A minibinder against an Actinospica anti-sigma factor

The target was an anti-sigma factor from Actinospica.

Target sequence: MAELIVLADKDYLALARTSAMQVATLLDLPLPEVADLRLAVDEACTSFLVAAPGRRIEPAEVTGAKLRLCYDRYPDRLEVVVRSEAPPMWPAQYEIGWEVLRAAVGQVRADVVDGIGILTLVMPLPN

Starting binder: SEQLEEAKARLQRYADLLVRLYKRLRAALKSSSGARRREARKIAKQIASAAGAYAEAVERNDFSPATKNSLLSKLRDILRGVQQ

A model of the two together, with the target as the first chain:
Amino acid sequence: MAELIVLADKDYLALARTSAMQVATLLDLPLPEVADLRLAVDEACTSFLVAAPGRRIEPAEVTGAKLRLCYDRYPDRLEVVVRSEAPPMWPAQYEIGWEVLRAAVGQVRADVVDGIGILTLVMPLPN
Amino acid sequence: SEQLEEAKARLQRYADLLVRLYKRLRAALKSSSGARRREARKIAKQIASAAGAYAEAVERNDFSPATKNSLLSKLRDILRGVQQ
Repeated sequence: MAELIVLADKDYLALARTSAMQVATLLDLPLPEVADLRLAVDEACTSFLVAAPGRRIEPAEVTGAKLRLCYDRYPDRLEVVVRSEAPPMWPAQYEIGWEVLRAAVGQVRADVVDGIGILTLVMPLPN
Repeated sequence: SEQLEEAKARLQRYADLLVRLYKRLRAALKSSSGARRREARKIAKQIASAAGAYAEAVERNDFSPATKNSLLSKLRDILRGVQQ
């Protein structure tokens, strides 16, 4: 239903948070669920921006790395998929944030395919 | 510092999530149905996980001891249900 692509840089997280709020509003989610989705998208994007201990992440201005957010509505759920180049040891390097994600949306999947991290958030919707 | 202010803002978002989860837990506990009881147990696990994440984030940041105590006191207040 919607896609956002931004530079993989924390200066652009506000746009990602705004996109989550606007999608949740279009779906007429109650305000608490709007806040949950906004938090979850913020944490999901941040997971790609945090370096593992002893490692560095090259600035996105240098690498051109992007965050790609895809929102897909299904009858019983909203799926949000966040894609970016996987930092070293992703997703394990962001372990604190995973507990928050699971608390906010209930279901989270993380995969790496050819160096691309794919983070899927599932928020149940009433049908 | 700017880094510590960003960390405080993130902790505030975690605290807000905990308040929302607690309200959902209280609502689920008002019902006697088995489905609502199962939901309540799931929410309680979510609260425990998010509370652990909050506490760990407080400890990993370079806050002063006074600031750490204040942030952890806020967590305890939320978990004791003093939010209105």

All structures and effects described here were predicted by a model, and none was verified by measurement.

The mutant R24N+S49Y was predicted to impair binding. The binder's Arg24, on helix 1, had formed a salt bridge with target Asp36, while its Ser49, on helix 2, had hydrogen-bonded to target Glu99. The mutant could not be placed reliably, but asparagine is short and uncharged, and tyrosine may have been too large for the serine's site. The starting design remained the incumbent.

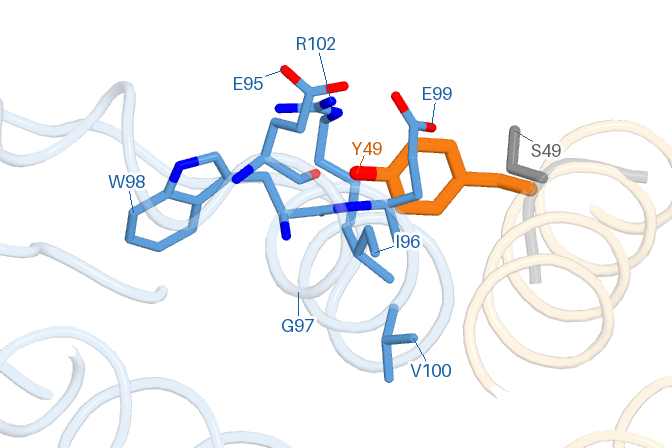
S49Y overlaid on the earlier pose, with the old side chain gray, the new one orange and target residues, including Trp98, Glu99 and Arg102, blue. These views use one predicted model apiece and draw its polar contacts as dashes; the description keeps to bonds found in a majority of the models.

With R60Q, predicted affinity fell. Arg60, on the binder's second helix, had rested against target Ile96. No dependable pose emerged; glutamine may have lacked the reach of arginine, or the positive charge that suits a largely acidic surface.

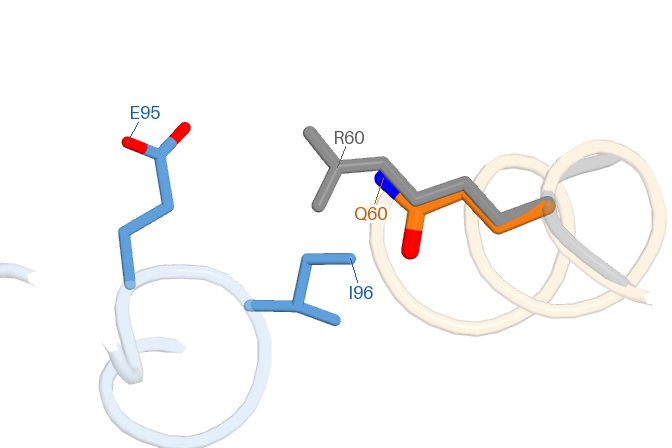
R60Q overlaid on the earlier pose, beside target Glu95 and Ile96.

L21F+Q46W lowered predicted affinity. Binder Leu21, on helix 1, had only grazed target Ala103, against which Gln46 packed from helix 2. Two larger aromatic side chains may have crowded this spot, although the model offered no trustworthy complex to confirm it.

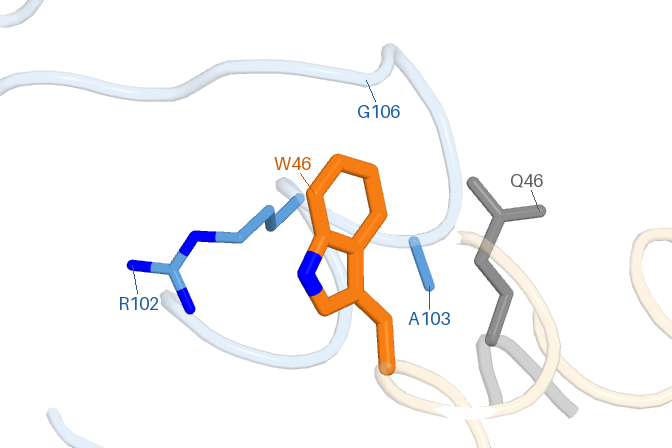
Q46W with target Arg102, Ala103 and Gly106.

R10H+R24Y was predicted to impair binding. Both mutations removed salt-bridging arginines from the binder's first helix: Arg10 had paired with target Glu43 and hydrogen-bonded to target Tyr94, and Arg24 had paired with target Asp36. The mutant's pose was uncertain, but neither tyrosine nor a mostly neutral histidine would be expected to replace those charges.

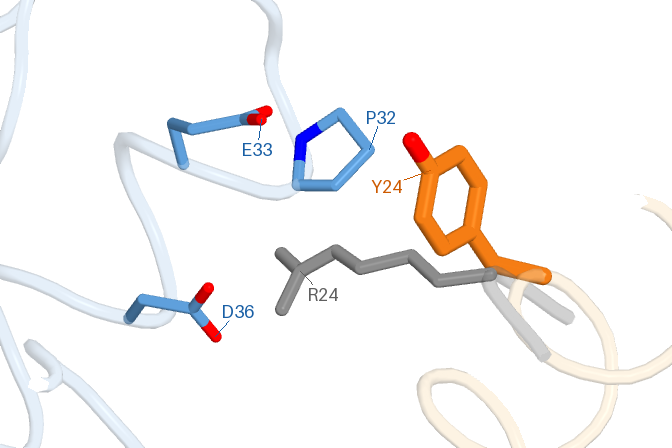
R24Y overlaid on the earlier pose, near target Pro32, Glu33 and Asp36.

With L29R+E56P, predicted affinity rose, and this mutant became the incumbent. Binder position 29, on helix 1, had no persistent target contact as either residue, and Pro56, on helix 2, gave up the glutamate's packing on target Ile96. Elsewhere, binder Tyr14, Leu17 and Ala53 gained packing on target Ile96, Ala103 and Glu99, respectively, while binder Gln46, Ser49 and Arg60 lost theirs. These shifts did not reveal which mutation was responsible.

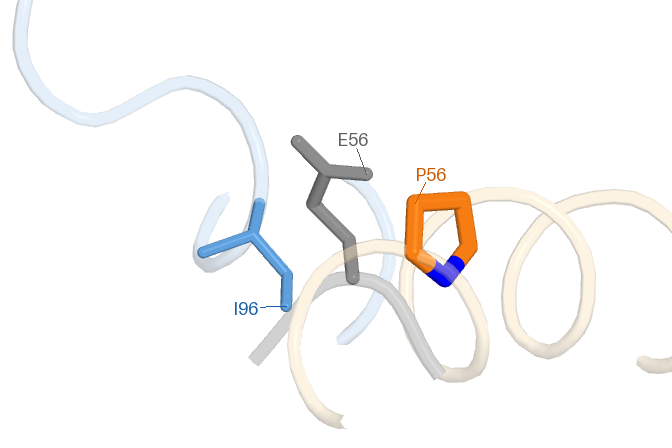
E56P beside target Ile96.

R10K+R24F, made on the new incumbent, sharply reduced predicted affinity and left no reliable pose. Lysine kept the charge of binder Arg10 but lacked the broad guanidinium group that probably helped it engage both Glu43 and Tyr94 of the target. Phenylalanine at position 24 could form no salt bridge with target Asp36. Either loss could have mattered.

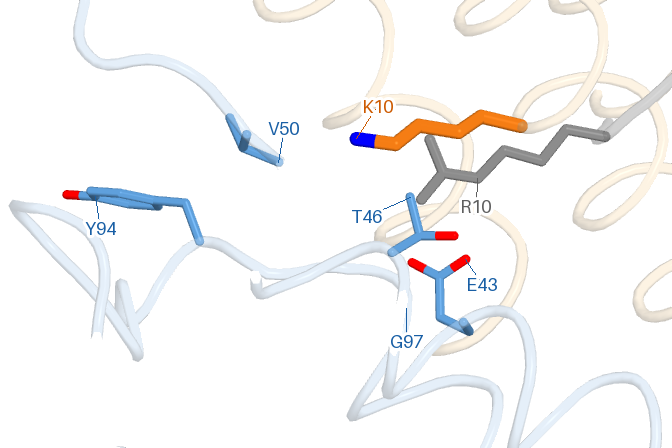
R10K with target Glu43, Thr46 and Tyr94.

Q46E was predicted to impair binding. In the incumbent, binder Gln46 only brushed target Arg102, Ala103 and Gly106, and the glutamate retained just the last of these. The salt bridge from binder Glu6 to target Lys10 also disappeared, as did the packing of binder Arg20 on target Ala35. An added negative charge may have been unwelcome against an acidic target.

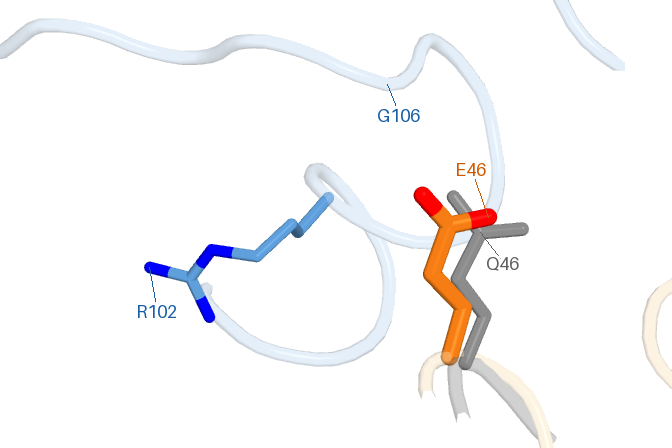
Q46E with target Arg102 and Gly106.

For Y14E+L17K, predicted affinity fell steeply. From the middle of the binder's first helix, Tyr14 had lain against target Leu39, Glu43, Ile96 and Val100 and hydrogen-bonded to Glu43, while Leu17 had contacted target Leu39, Ala103 and Ala104. No convincing complex was obtained. Burying two charges in this largely nonpolar patch, one of them an acid beside Glu43, was probably costly.

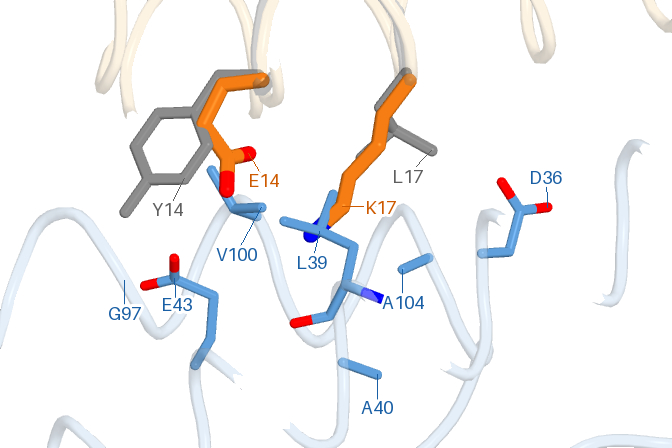
Y14E+L17K overlaid on the earlier pose, among target Leu39, Glu43, Val100 and Ala104.

R10E+Q46G was predicted to impair binding severely. The mutant's placement was unresolved, but reversing the charge of binder Arg10 presumably turned attraction to target Glu43 into repulsion. Glycine removed only glancing contacts at binder position 46, though it may also have loosened helix 2.

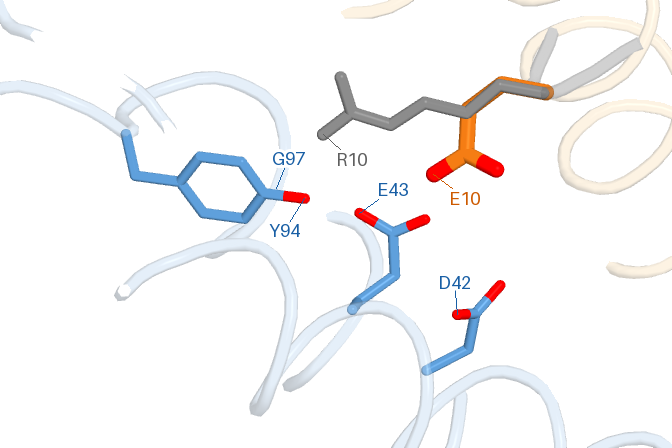
R10E overlaid on the earlier pose, near target Asp42, Glu43 and Tyr94.

S49K+A50Y brought a large fall in predicted affinity. On the binder's second helix, Ser49 had hydrogen-bonded to target Glu99, and Ala50 had lightly touched target Glu99 and Ala103. Lysine might seem a good partner for Glu99, but two much longer side chains may have held the helix away. Without a credible pose, that remained an inference.

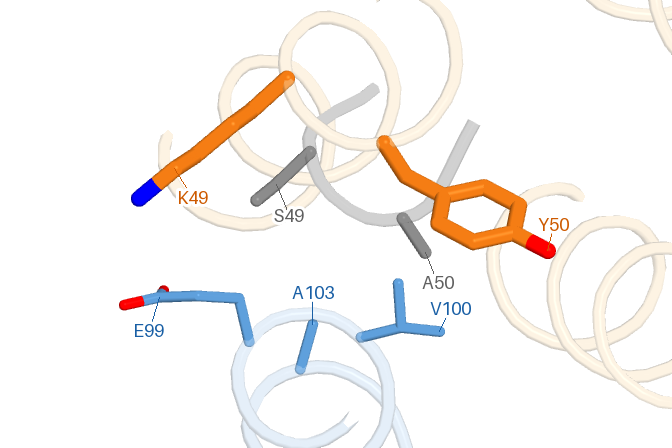
S49K+A50Y with target Glu99, Val100 and Ala103.

The single mutation L17F lowered predicted affinity. Binder Phe17 kept the leucine's contacts with target Leu39, Ala103 and Ala104 and added target Asp36 and Val100, so lost contacts did not explain the result. The rigid ring may have fitted less comfortably than leucine despite touching more of the surface.

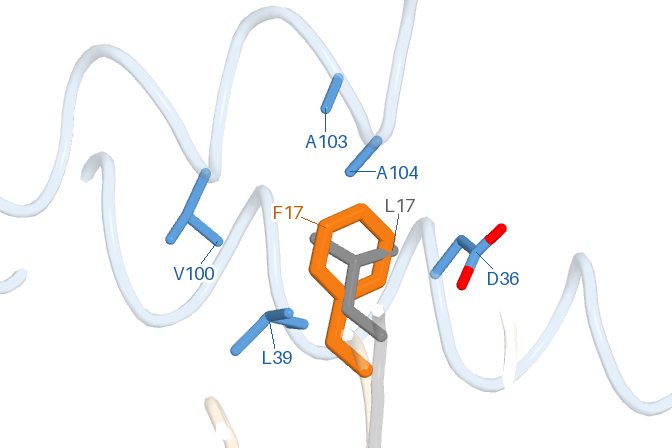
L17F among target Asp36, Leu39, Val100, Ala103 and Ala104.

A53Q+A57L was predicted to impair binding greatly. These two alanines of the binder's second helix had sat against target Glu99 and Ile96, respectively. The model could not settle on a pose for the mutant, consistent with a close approach that left little room beyond a methyl group at one or both sites.

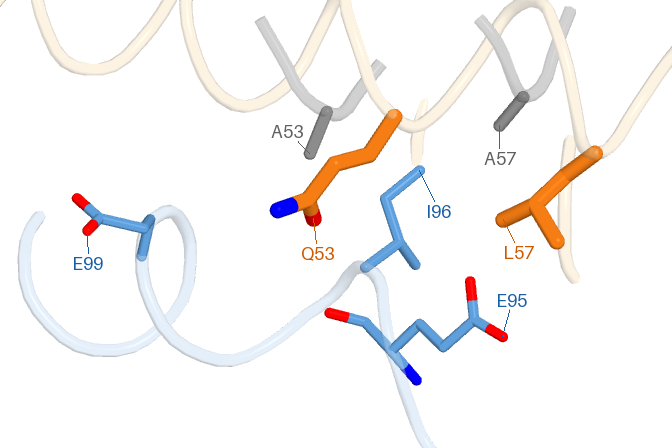
A53Q+A57L with target Glu95, Ile96 and Glu99.

With L17V+Y54F, predicted affinity fell. Binder Val17 still met target Leu39 and Ala104 but exchanged Ala103 for Val100, while position 54, on helix 2, skimmed target Ile96 with either ring. Binder Arg13 gained a salt bridge to target Glu43, and binder Arg20 lost its packing on target Pro32 and Ala35. Valine, shorter and less suited to a helix, may have been a poor substitute for leucine, but its effect was not separated from that of the missing hydroxyl.

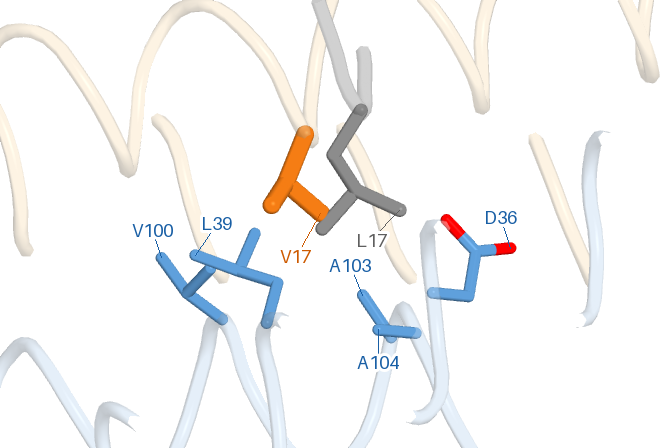
L17V among target Leu39, Val100, Ala103 and Ala104.

R20Y+A53Q sent predicted affinity far down, with no well-defined complex. Binder Arg20 had stretched from helix 1 across target Pro32 and Ala35 and formed a salt bridge with Asp36, which tyrosine could not reproduce. Glutamine again replaced the binder alanine facing target Glu99. Both mutants carrying A53Q fared very poorly, which suggested crowding there without proving it.

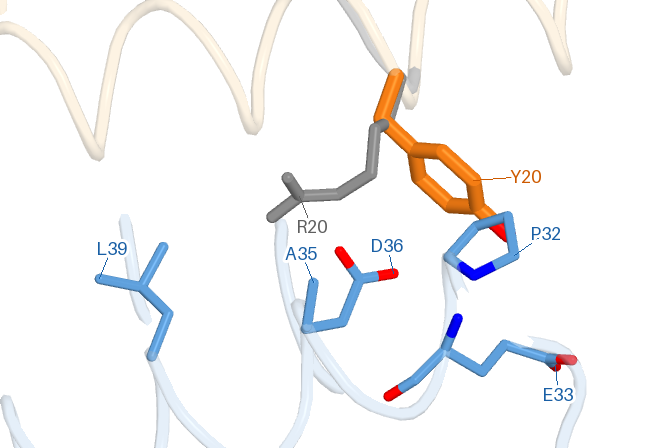
R20Y overlaid on the earlier pose, near target Pro32, Ala35 and Asp36.

E2A+Y14A was predicted to impair binding markedly, and its pose was indeterminate. Glu2, at the start of the binder's first helix, had made only marginal contact with target Lys10. Binder Tyr14 had supplied both a ring for the nonpolar patch and a hydrogen bond to target Glu43, so its truncation seemed the likelier cause.

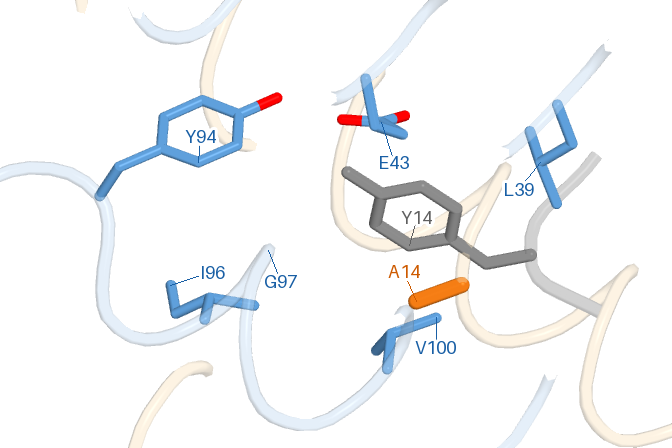
Y14A with target Leu39, Glu43, Ile96 and Val100.

The reversion P56E was predicted to improve binding and gave a new incumbent. Binder Glu56 and Arg60 again packed on target Ile96, and binder Gln46 on target Ala103. In exchange, binder Tyr14 and Leu17 lost their packing on those two residues, and binder Ser49 its hydrogen bond to target Glu99. This design differed from the start only by L29R, so the earlier gain could be assigned to that mutation, although no target contact explained it. The proline had been a cost, perhaps because it strained helix 2.

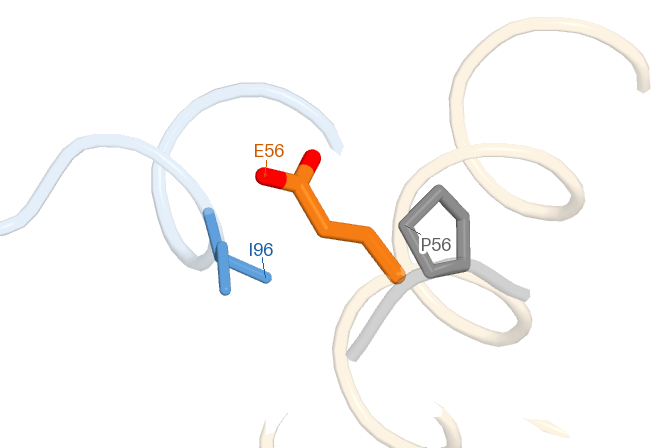
P56E beside target Ile96.

With Y14W+A50V, predicted affinity rose greatly, and both mutations were kept. Binder Trp14 preserved the hydrogen bond to target Glu43 and the packing on Glu43 and Val100, and lay against Gly97 in place of Leu39. Binder Val50 packed on target Val100, whereas the alanine had merely grazed Ala103. A broader ring that could still donate a hydrogen bond, together with a modestly larger nonpolar residue, probably enclosed Val100 more snugly, though neither mutation was tested alone. The gain came despite binder Arg13 moving near the like-charged target Arg17.

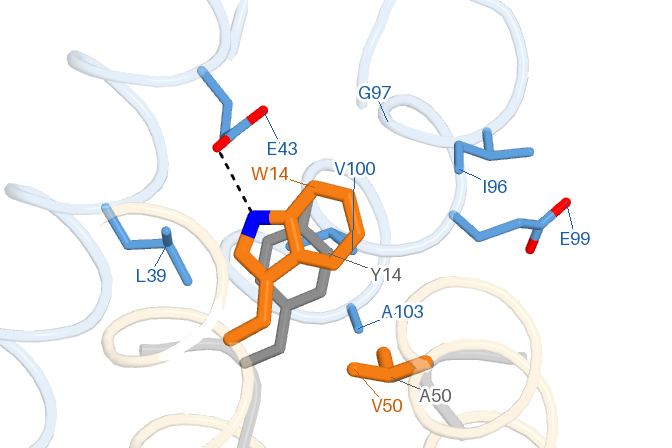
Y14W+A50V with target Leu39, Glu43, Gly97, Val100 and Ala103.

The best design of the series was thus Y14W+L29R+A50V, with a confidently modelled interface and a predicted affinity far above that of the start.

Final binder: SEQLEEAKARLQRWADLLVRLYKRLRAARKSSSGARRREARKIAKQIASVAGAYAEAVERNDFSPATKNSLLSKLRDILRGVQQ

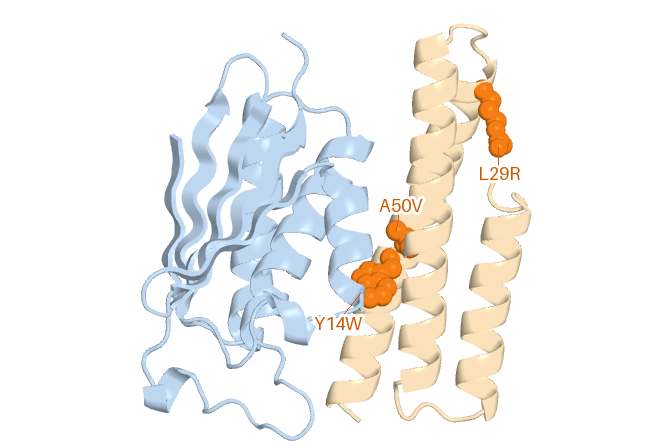
The final complex, with the target pale blue, the binder pale orange and the side chains changed by Y14W+L29R+A50V as orange spheres.

Overall, the predictions favored a binder that covered the target's nonpolar patch around Leu39, Val100 and Ala104 with closely fitted side chains. The best combination had a large aromatic at binder position 14 that could hydrogen-bond to target Glu43, leucine at 17 and a compact nonpolar residue at 50. Around this core, they favored arginines at binder positions 10, 20 and 24, the first paired with target Glu43 and the other two with Asp36. Binder Glu6 and Arg13 bridged to target Lys10 and Asp42 but were never varied.

On the binder's second helix, the predictions favored small residues at 49, 53 and 57, glutamine at 46 against target Ala103, glutamate at 56 against target Ile96, and arginine at 60, which in the final model paired with target Glu95. Arginine was also preferred to leucine at binder position 29, outside the interface. They argued against removing the salt-bridging arginines, putting charges or a cavity in the core, adding acids at 10 or 46, placing phenylalanine at 17, and introducing proline or bulky side chains along the contact face of helix 2. Many of these cautions rested on paired mutations and were correspondingly less certain for any one position.